Mutating an antibody Fv against a Fictibacillus cytosolic protein

An arginine stands out at this site on a cytosolic protein from Fictibacillus: it sits in a helix, while its neighbours at the interface lie in strands and loops, mixing acidic, polar and hydrophobic side chains. Nothing here was measured, and all structures and effects on binding came from a model that predicts structure.

Target sequence: MFSKLQSLMNSQAETSEDHSNPLLRTHYFKGSKEAIIAYLAEIVKEDKNYRALGDSAERGEITFDILYPKKAFAVITAVTFQGRHTAVDINVTAESALPFQYAHCERMAVTIYQLLKEKFELIGTGLAENYQ

Starting Fv: VH: EVQLQESGPSLVKPSQTLSLTCSVTGDPSPSNIWSWIRKFPGNKLEYMGYILGSGRTSYHPSLKSRISITRDTSKNQHYLQLSSVTTEDTATYYCANFKLDYWGEGTLVTVSA VL: DIVLTQSPATLSVTPGDSVSLSCRASQSVSKNLHWYQQKSHESPRLLIKYASERASGIPSRFSGSGSGTDFTLSINSVETEDFGMYFCQQWQGLVTTFGGGTKLEIK

The two are predicted to dock like this:
């Protein structure tokens, strides 16, 4: 019985190339994975809404806690191709036992993409054939 | 509550591929990111890598040429393959969630000629 | 890789004693240092996250402190169920790594 209740409390949002929500399709930016991760690491360090967990610009990875408005954590991966374009994927996982956390996780993923758009040129999202 | 269980052969010969399955049962946690960790004789723990829901992976650099983590979401399973094993790969292998607050029971894999 | 050095390797105590376990990082990990307990034939159990935050369900006799490179796990009045291995873990660097462990054993 308690296991079924716990499953209703689990939620996450993860981006993908073919996500049914266009806002959660993989975003492609002009720039290197190193620049993207460094920018996110700076934001996470300076903004009290976040708490750093770990990052590697070389591996194209950053993880951090989201403390506001609701507790969650983000895992972000960046893969550079052709030396100048970087695919960015985001997973946001709720840290609440409360149900129905997907909308919060989704909003945080979209927020992270908006932060990147403030610094890097968005050149497309998933299902676009023109980026290669 | 989420439960994780490792399964697979307990004995593997050198140069073969070690293959393990992690089965996730019960209601899922808020995490859909799964990790593999191993504990060597002498109590040394090594984080091996993780897999996202999308199938994207991240591996410990020392294992990158030999490790593969995959998943089957329809079965609530994820898999570890470690190729070209040596006796130094003898360890207890654990699956866990990303933040390492839910762990499987562990399975001892011995690599011996 | 960030190396975590735990000391002592073994700590022999009587139930009721209070103890401190040390973890030293080769470079700063800020507060991104976590503690695990592993009893015989069991999986690791998260005790302390972010240097000082007790994980859910962890008794108040466990506490953590430190920042940067020097960290301490304290157990106030050790109980018989506390004997086992203790590991620190960092998640600041390129990959998460663990310390070599401290064995807490009965005297």
């Amino acid at each position: 019985m308690f296991s079924k209740l716990q499953s209703l409390m689990n939620s996450q949002a993860e981006t993908s190339e073919d996500h049914s929500n266009p806002l959660l399709r993989t975003h492609y930016f002009k720039g290197s994975k190193e620049a993207i991760i460094a920018y996110l690491a700076e934001i996470v360090k300076e903004d009290k809404n976040y708490r750093a967990l770990g990052d590697s610009a070389e591996r194209g990875e950053i993880t951090f806690d989201i403390l506001y408005p609701k507790k969650a954590f983000a895992v972000i991966t960046a893969v550079t191709f052709q030396g100048r374009h970087t695919a960015v994927d985001i997973n946001v996982t709720a840290e609440s036992a409360l149900p129905f956390q997907y909308a919060h996780c989704e909003r945080m993923a979209v927020t992270i993409y908006q932060l990147l758009k403030e610094k890097f040129e968005l050149i497309g999202t998933g299902l676009a054939e023109n980026y290669q | 509550e989420v439960q994780l269980q490792e399964s697979g052969p307990s004995l593997v010969k050198p140069s073969q591929t070690l293959s393990l399955t992690c089965s996730v049962t019960g209601d899922p946690s808020p995490s859909n990111i799964w990790s593999w960790i191993r504990k060597f004789p002498g109590n040394k723990l090594e984080y091996m890598g993780y897999i996202l829901g999308s199938g994207r992976t991240s591996y410990h650099p020392s294992l990158k040429s030999r490790i593969s983590i995959t998943r089957d979401t329809s079965k609530n399973q994820h898999y570890l393959q470690l190729s070209s094993v040596t006796t130094e790969d003898t360890a207890t292998y654990y699956c866990a969630n990303f933040k390492l607050d839910y762990w499987g029971e562990g399975t001892l894999v011995t690599v011996s000629a | 890789d960030i190396v975590l050095t735990q000391s002592p390797a073994t700590l022999s105590v009587t139930p009721g004693d209070s103890v401190s376990l040390s973890c030293r990082a080769s470079q700063s990990v800020s507060k991104n240092l976590h503690w695990y307990q592993q009893k015989s034939h069991e999986s690791p159990r998260l005790l302390i996250k972010y240097a000082s935050e007790r994980a859910s369900g962890i008794p108040s006799r466990f506490s953590g402190s430190g920042s940067g490179t020097d960290f301490t796990l304290s157990i106030n009045s050790v109980e018989t169920e506390d004997f086992g291995m203790y590991f620190c873990q960092q998640w600041q660097g390129l990959v998460t790594t663990f310390g070599g462990g401290t064995k807490l054993e009965i005297k």

Numbering is sequential along each chain. Antibody residues carry the prefix VH or VL, and unprefixed residues belong to the target. Each step was made on the best design so far and compared with it.

1. VL Q92->D was predicted to stabilize the complex. The CDR-L3 glutamine had only grazed L53, G54 and D55. The aspartate formed a salt bridge and a backbone hydrogen bond with R59, the helical arginine, while VL G93 and VL L94 gained backbone bonds to D55 and E61. Pairing opposite charges probably helped seat the loop, and the mutation was kept.

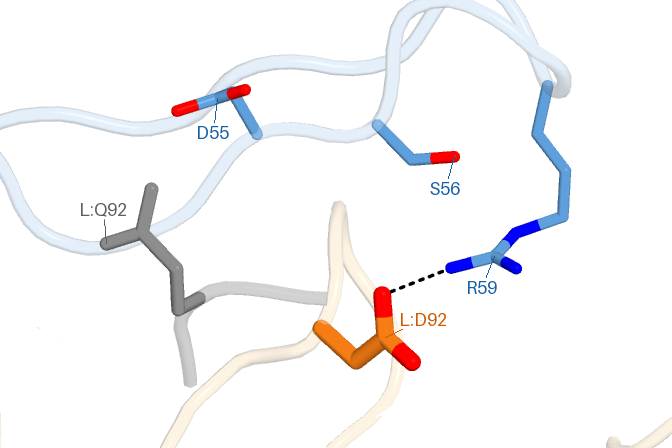
VL Q92->D near D55, S56 and R59, with the old side chain in gray, the new one in orange and target residues in blue. In every panel, a dashed line is a polar contact in that particular model; a bond that most other predictions lack is treated as absent in the text.

2. VH R56->S/K99->E was predicted to destabilize the complex severely, and the model could not place the variant with confidence. VH R56 in CDR-H2 had formed salt bridges with E14 and D89, and VH K99 in CDR-H3 with D65 and E95. Removing both positive charges and putting an acid beside acids plausibly explains the loss, though neither mutation was tested alone.

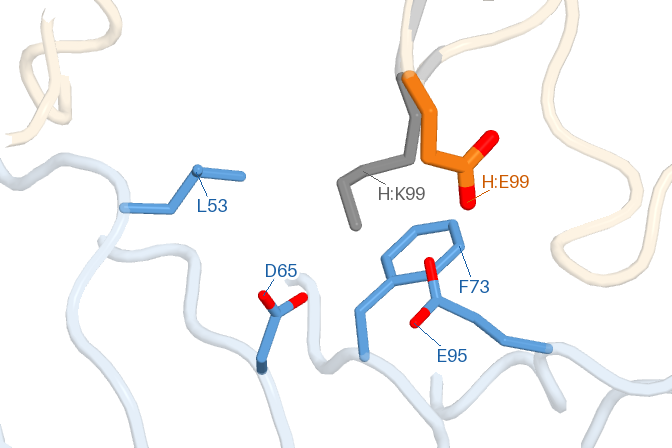
VH K99->E, laid onto the earlier pose, with L53, D65, F73 and E95.

3. With VL L94->Y, the prediction was a less stable complex. The leucine had packed against E61, T63 and V75 and bonded to E61 through its backbone. The tyrosine lay against S56 and R59 instead, and VL D92 lost its hold on R59. The ring may have been too bulky for the leucine's place.

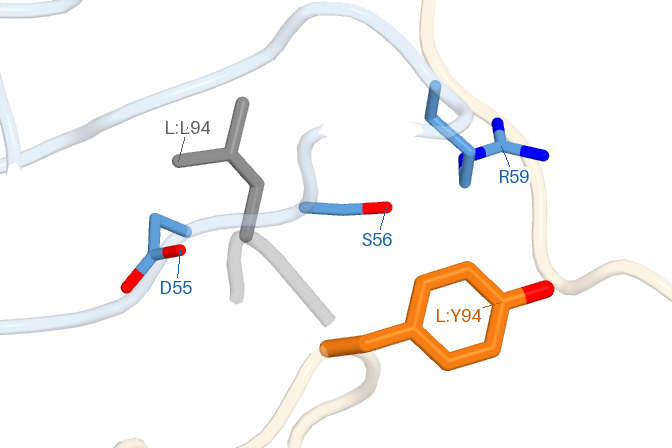
VL L94->Y with D55, S56 and R59, the old binder overlaid on the new pose.

4. VL D92->E/L94->I brought a large predicted destabilization. The pose shifted: the glutamate merely brushed L53 and G54, with no bridge to R59, and the isoleucine left the leucine's patch for S56 and R59. Both mutations preserved chemical character, which suggests that length or branching mattered in this loop.

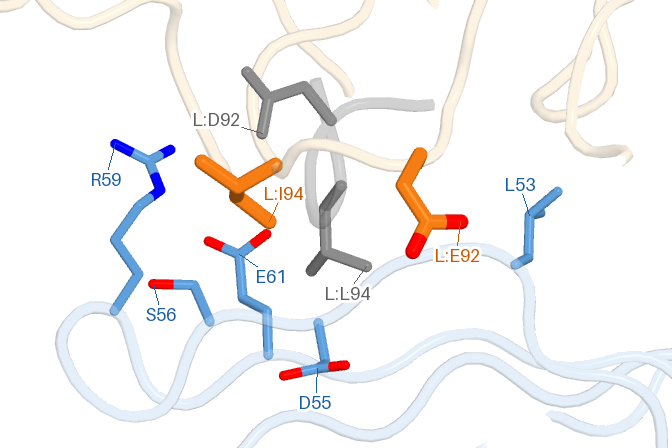
VL D92->E/L94->I with L53, D55, S56, R59 and E61, the old binder overlaid on the new pose.

5. The model predicted that VH P30->V/L52->Q would stabilize the complex. At VH 30 in CDR-H1, proline and valine alike had little contact with the target. In CDR-H2, a leucine that had skimmed E14 and V75 became a glutamine hydrogen-bonded to N91, which also gained a bond from VH N32. Matching amide with amide is an appealing explanation, but the valine may have contributed. Both mutations were carried forward.

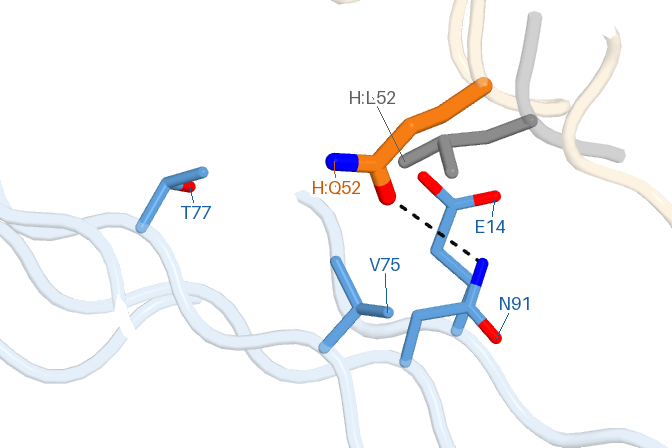
VH L52->Q with E14, V75, T77 and N91.

6. VH Q52->L/VL D92->H was predicted to be strongly destabilizing and yielded no reliable pose. Leucine could not supply the glutamine's hydrogen bond to N91, and histidine lacked the negative charge that had paired with R59. Losing polar anchors on both chains was the likely cause.

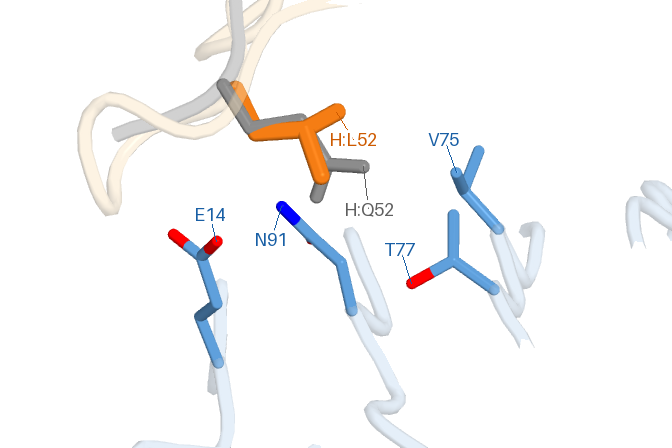
VH Q52->L, laid onto the earlier pose, with E14, V75, T77 and N91.

7. VH R56->K left predicted stability about the same. The arginine had bridged E14 and D89 and bonded to the backbone of T15, whereas the lysine kept only the bridge to D89. A positive charge reaching D89 was apparently enough here. With no gain, the arginine stayed.

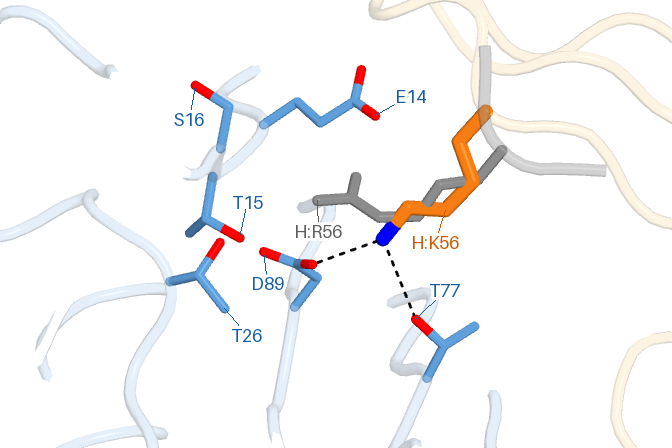
VH R56->K with E14, T15, S16, T26, T77 and D89.

8. VH G53->I/S54->K was predicted to destabilize the complex. Both original CDR-H2 residues had hydrogen-bonded to E14. The isoleucine packed against Q12 and E14 without bonding, and the lysine kept a backbone bond but lost the serine's other bond. VH R56 also let go of E14 and T15. The larger side chains probably disturbed the close polar fit around this glutamate.

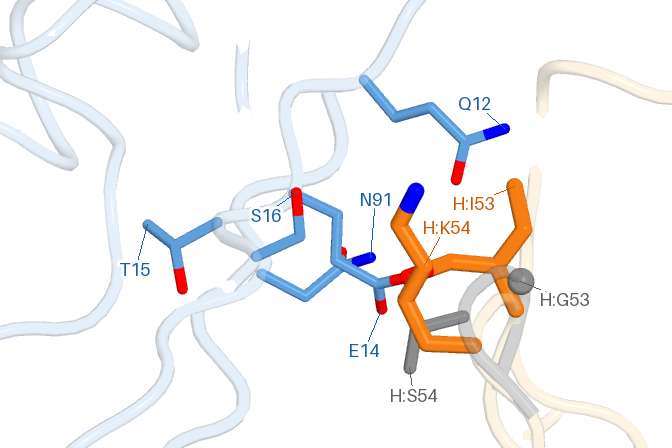
VH G53->I/S54->K with Q12, E14, T15, S16 and N91.

9. VH I33->V neither stabilized nor destabilized the predicted complex appreciably. The CDR-H1 isoleucine had rested on V75 and N91, and the shorter valine scarcely reached N91. That packing seemed to contribute little, but the isoleucine was retained.

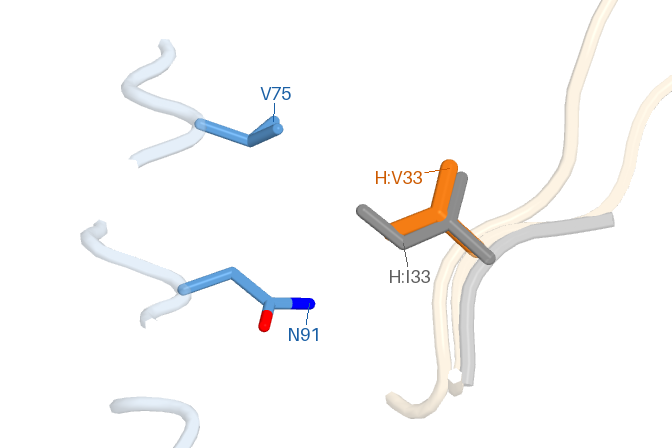
VH I33->V with V75 and N91.

10. After VL V95->T, predicted stability was essentially unchanged. Valine and threonine have similar shapes, and both sat at the fringe of R59 and E61. The new hydroxyl found no target partner, and the mutation was not adopted.

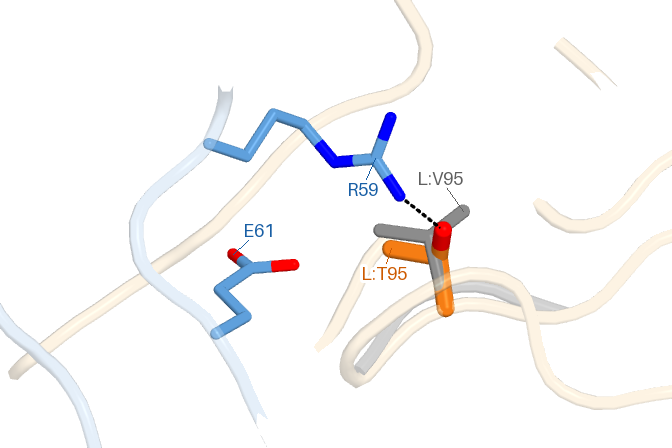
VL V95->T with R59 and E61.

11. VH Q52->L/VL D92->Q was predicted to destabilize the complex greatly. These reversions exchanged the N91 hydrogen bond for leucine packing on V75, and the R59 salt bridge for faint contact with L53, G54 and D55. VL G93 also lost its backbone bond to D55. VH V30 was still present, so it could not sustain the earlier gains by itself.

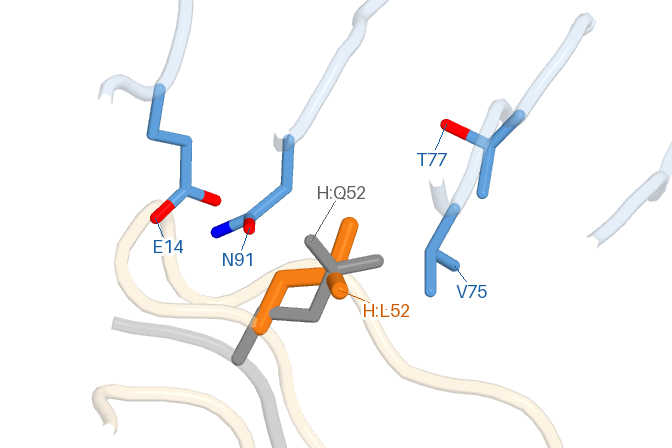
VH Q52->L with E14, V75, T77 and N91.

12. A predicted destabilization followed VH F98->Q. The CDR-H3 phenylalanine had covered T63, F73 and V75, while the glutamine met only F73. VH S54 and VH R56 also lost polar contacts with E14. This largely nonpolar stretch of strand surface appeared better suited to a broad ring than to an amide.

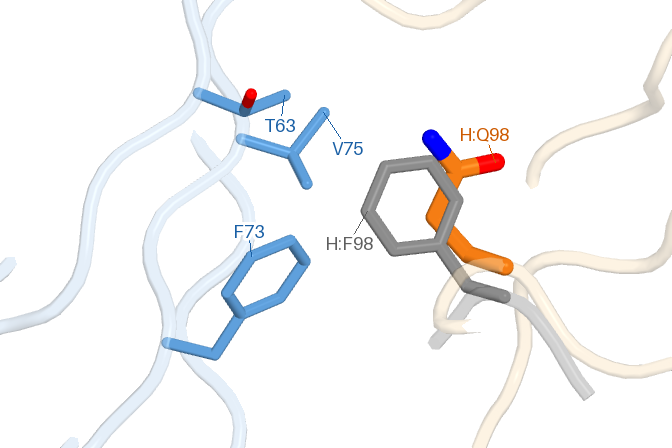
VH F98->Q with T63, F73 and V75.

13. VH S58->G/VL V95->I was predicted to stabilize the complex. The CDR-H2 serine had hydrogen-bonded to E61, whereas the glycine made no lasting contact, and the isoleucine stayed as peripheral as the valine had been. VH N32 lost a bond to E14 as well. The contacts did not explain the gain, and neither mutation could be credited alone. The pair joined the best design so far.

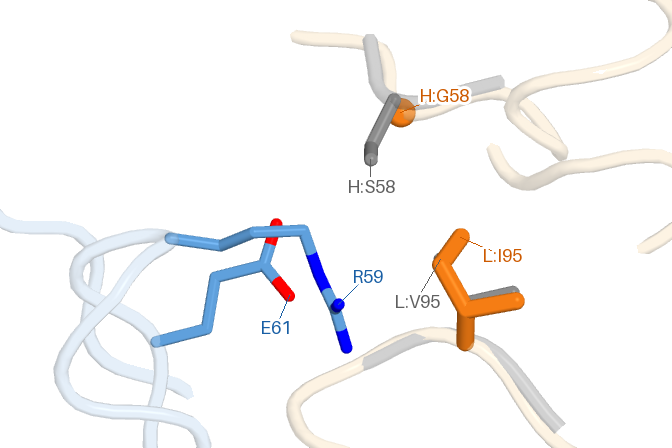
VH S58->G/VL V95->I with R59 and E61.

14. For VH S29->Y/I33->R, the model predicted a much less stable complex. The tyrosine replaced a marginal contact with S11 by packing on S96 and A97. The arginine left V75, lay against F73 and bonded to N91 and T93. Meanwhile VH Q52 lost N91, VH G53 lost E14 and VH R56 lost T15. The added bulk in CDR-H1 may have won its contacts at the expense of CDR-H2.

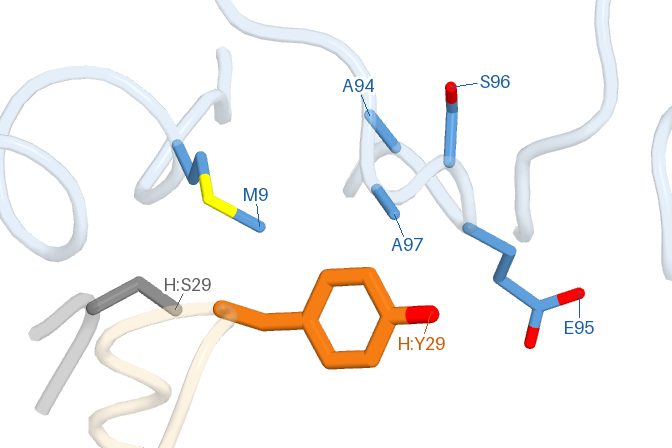
VH S29->Y with M9, A94, E95, S96 and A97, the old binder overlaid on the new pose.

15. VL D92->Y/L94->A was predicted to destabilize the complex sharply, leaving its arrangement uncertain. Tyrosine offered R59 no negative charge, and alanine was presumably too small to replace the leucine against E61, T63 and V75. The two effects could not be separated.

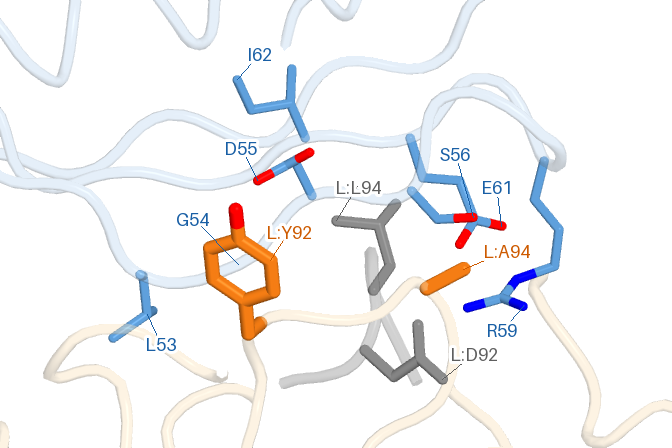
VL D92->Y/L94->A, laid onto the earlier pose, with L53, G54, D55, S56, R59, E61 and I62.

The best design overall came from step 13 and carried VH P30->V/L52->Q/S58->G and VL Q92->D/V95->I. Its interface was modelled with confidence, and its complex was predicted to be far more stable than the starting one.

Final Fv: VH: EVQLQESGPSLVKPSQTLSLTCSVTGDPSVSNIWSWIRKFPGNKLEYMGYIQGSGRTGYHPSLKSRISITRDTSKNQHYLQLSSVTTEDTATYYCANFKLDYWGEGTLVTVSA VL: DIVLTQSPATLSVTPGDSVSLSCRASQSVSKNLHWYQQKSHESPRLLIKYASERASGIPSRFSGSGSGTDFTLSINSVETEDFGMYFCQQWDGLITTFGGGTKLEIK

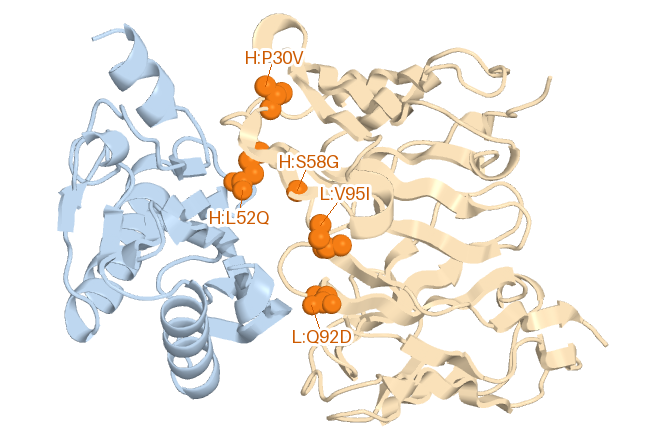
The whole final complex, with the target in pale blue, the Fv in pale orange and side chains that differ from the start as orange spheres.

For this target, the predictions favor charges matched to their partners: aspartate at VL 92 for R59, arginine or lysine at VH 56 for D89, and probably lysine at VH 99 for D65 and E95. They favor leucine at VL 94 and phenylalanine at VH 98 over the patch around T63 and V75. Glutamine at VH 52 for N91, and small residues at VH 53 and VH 54 for E14, also look suitable, although these were only changed in pairs. VL Y50, VL E53 and VL W91 contacted the strand bearing R51 and L53 but went untested.

Modest changes were tolerated at VH 33 and VL 95. The predictions argue against stripping the matched charges, reshaping VL 94, making VH 98 polar, or adding bulk to CDR-H1 and CDR-H2 where it could displace the hydrogen bonds to E14 and N91.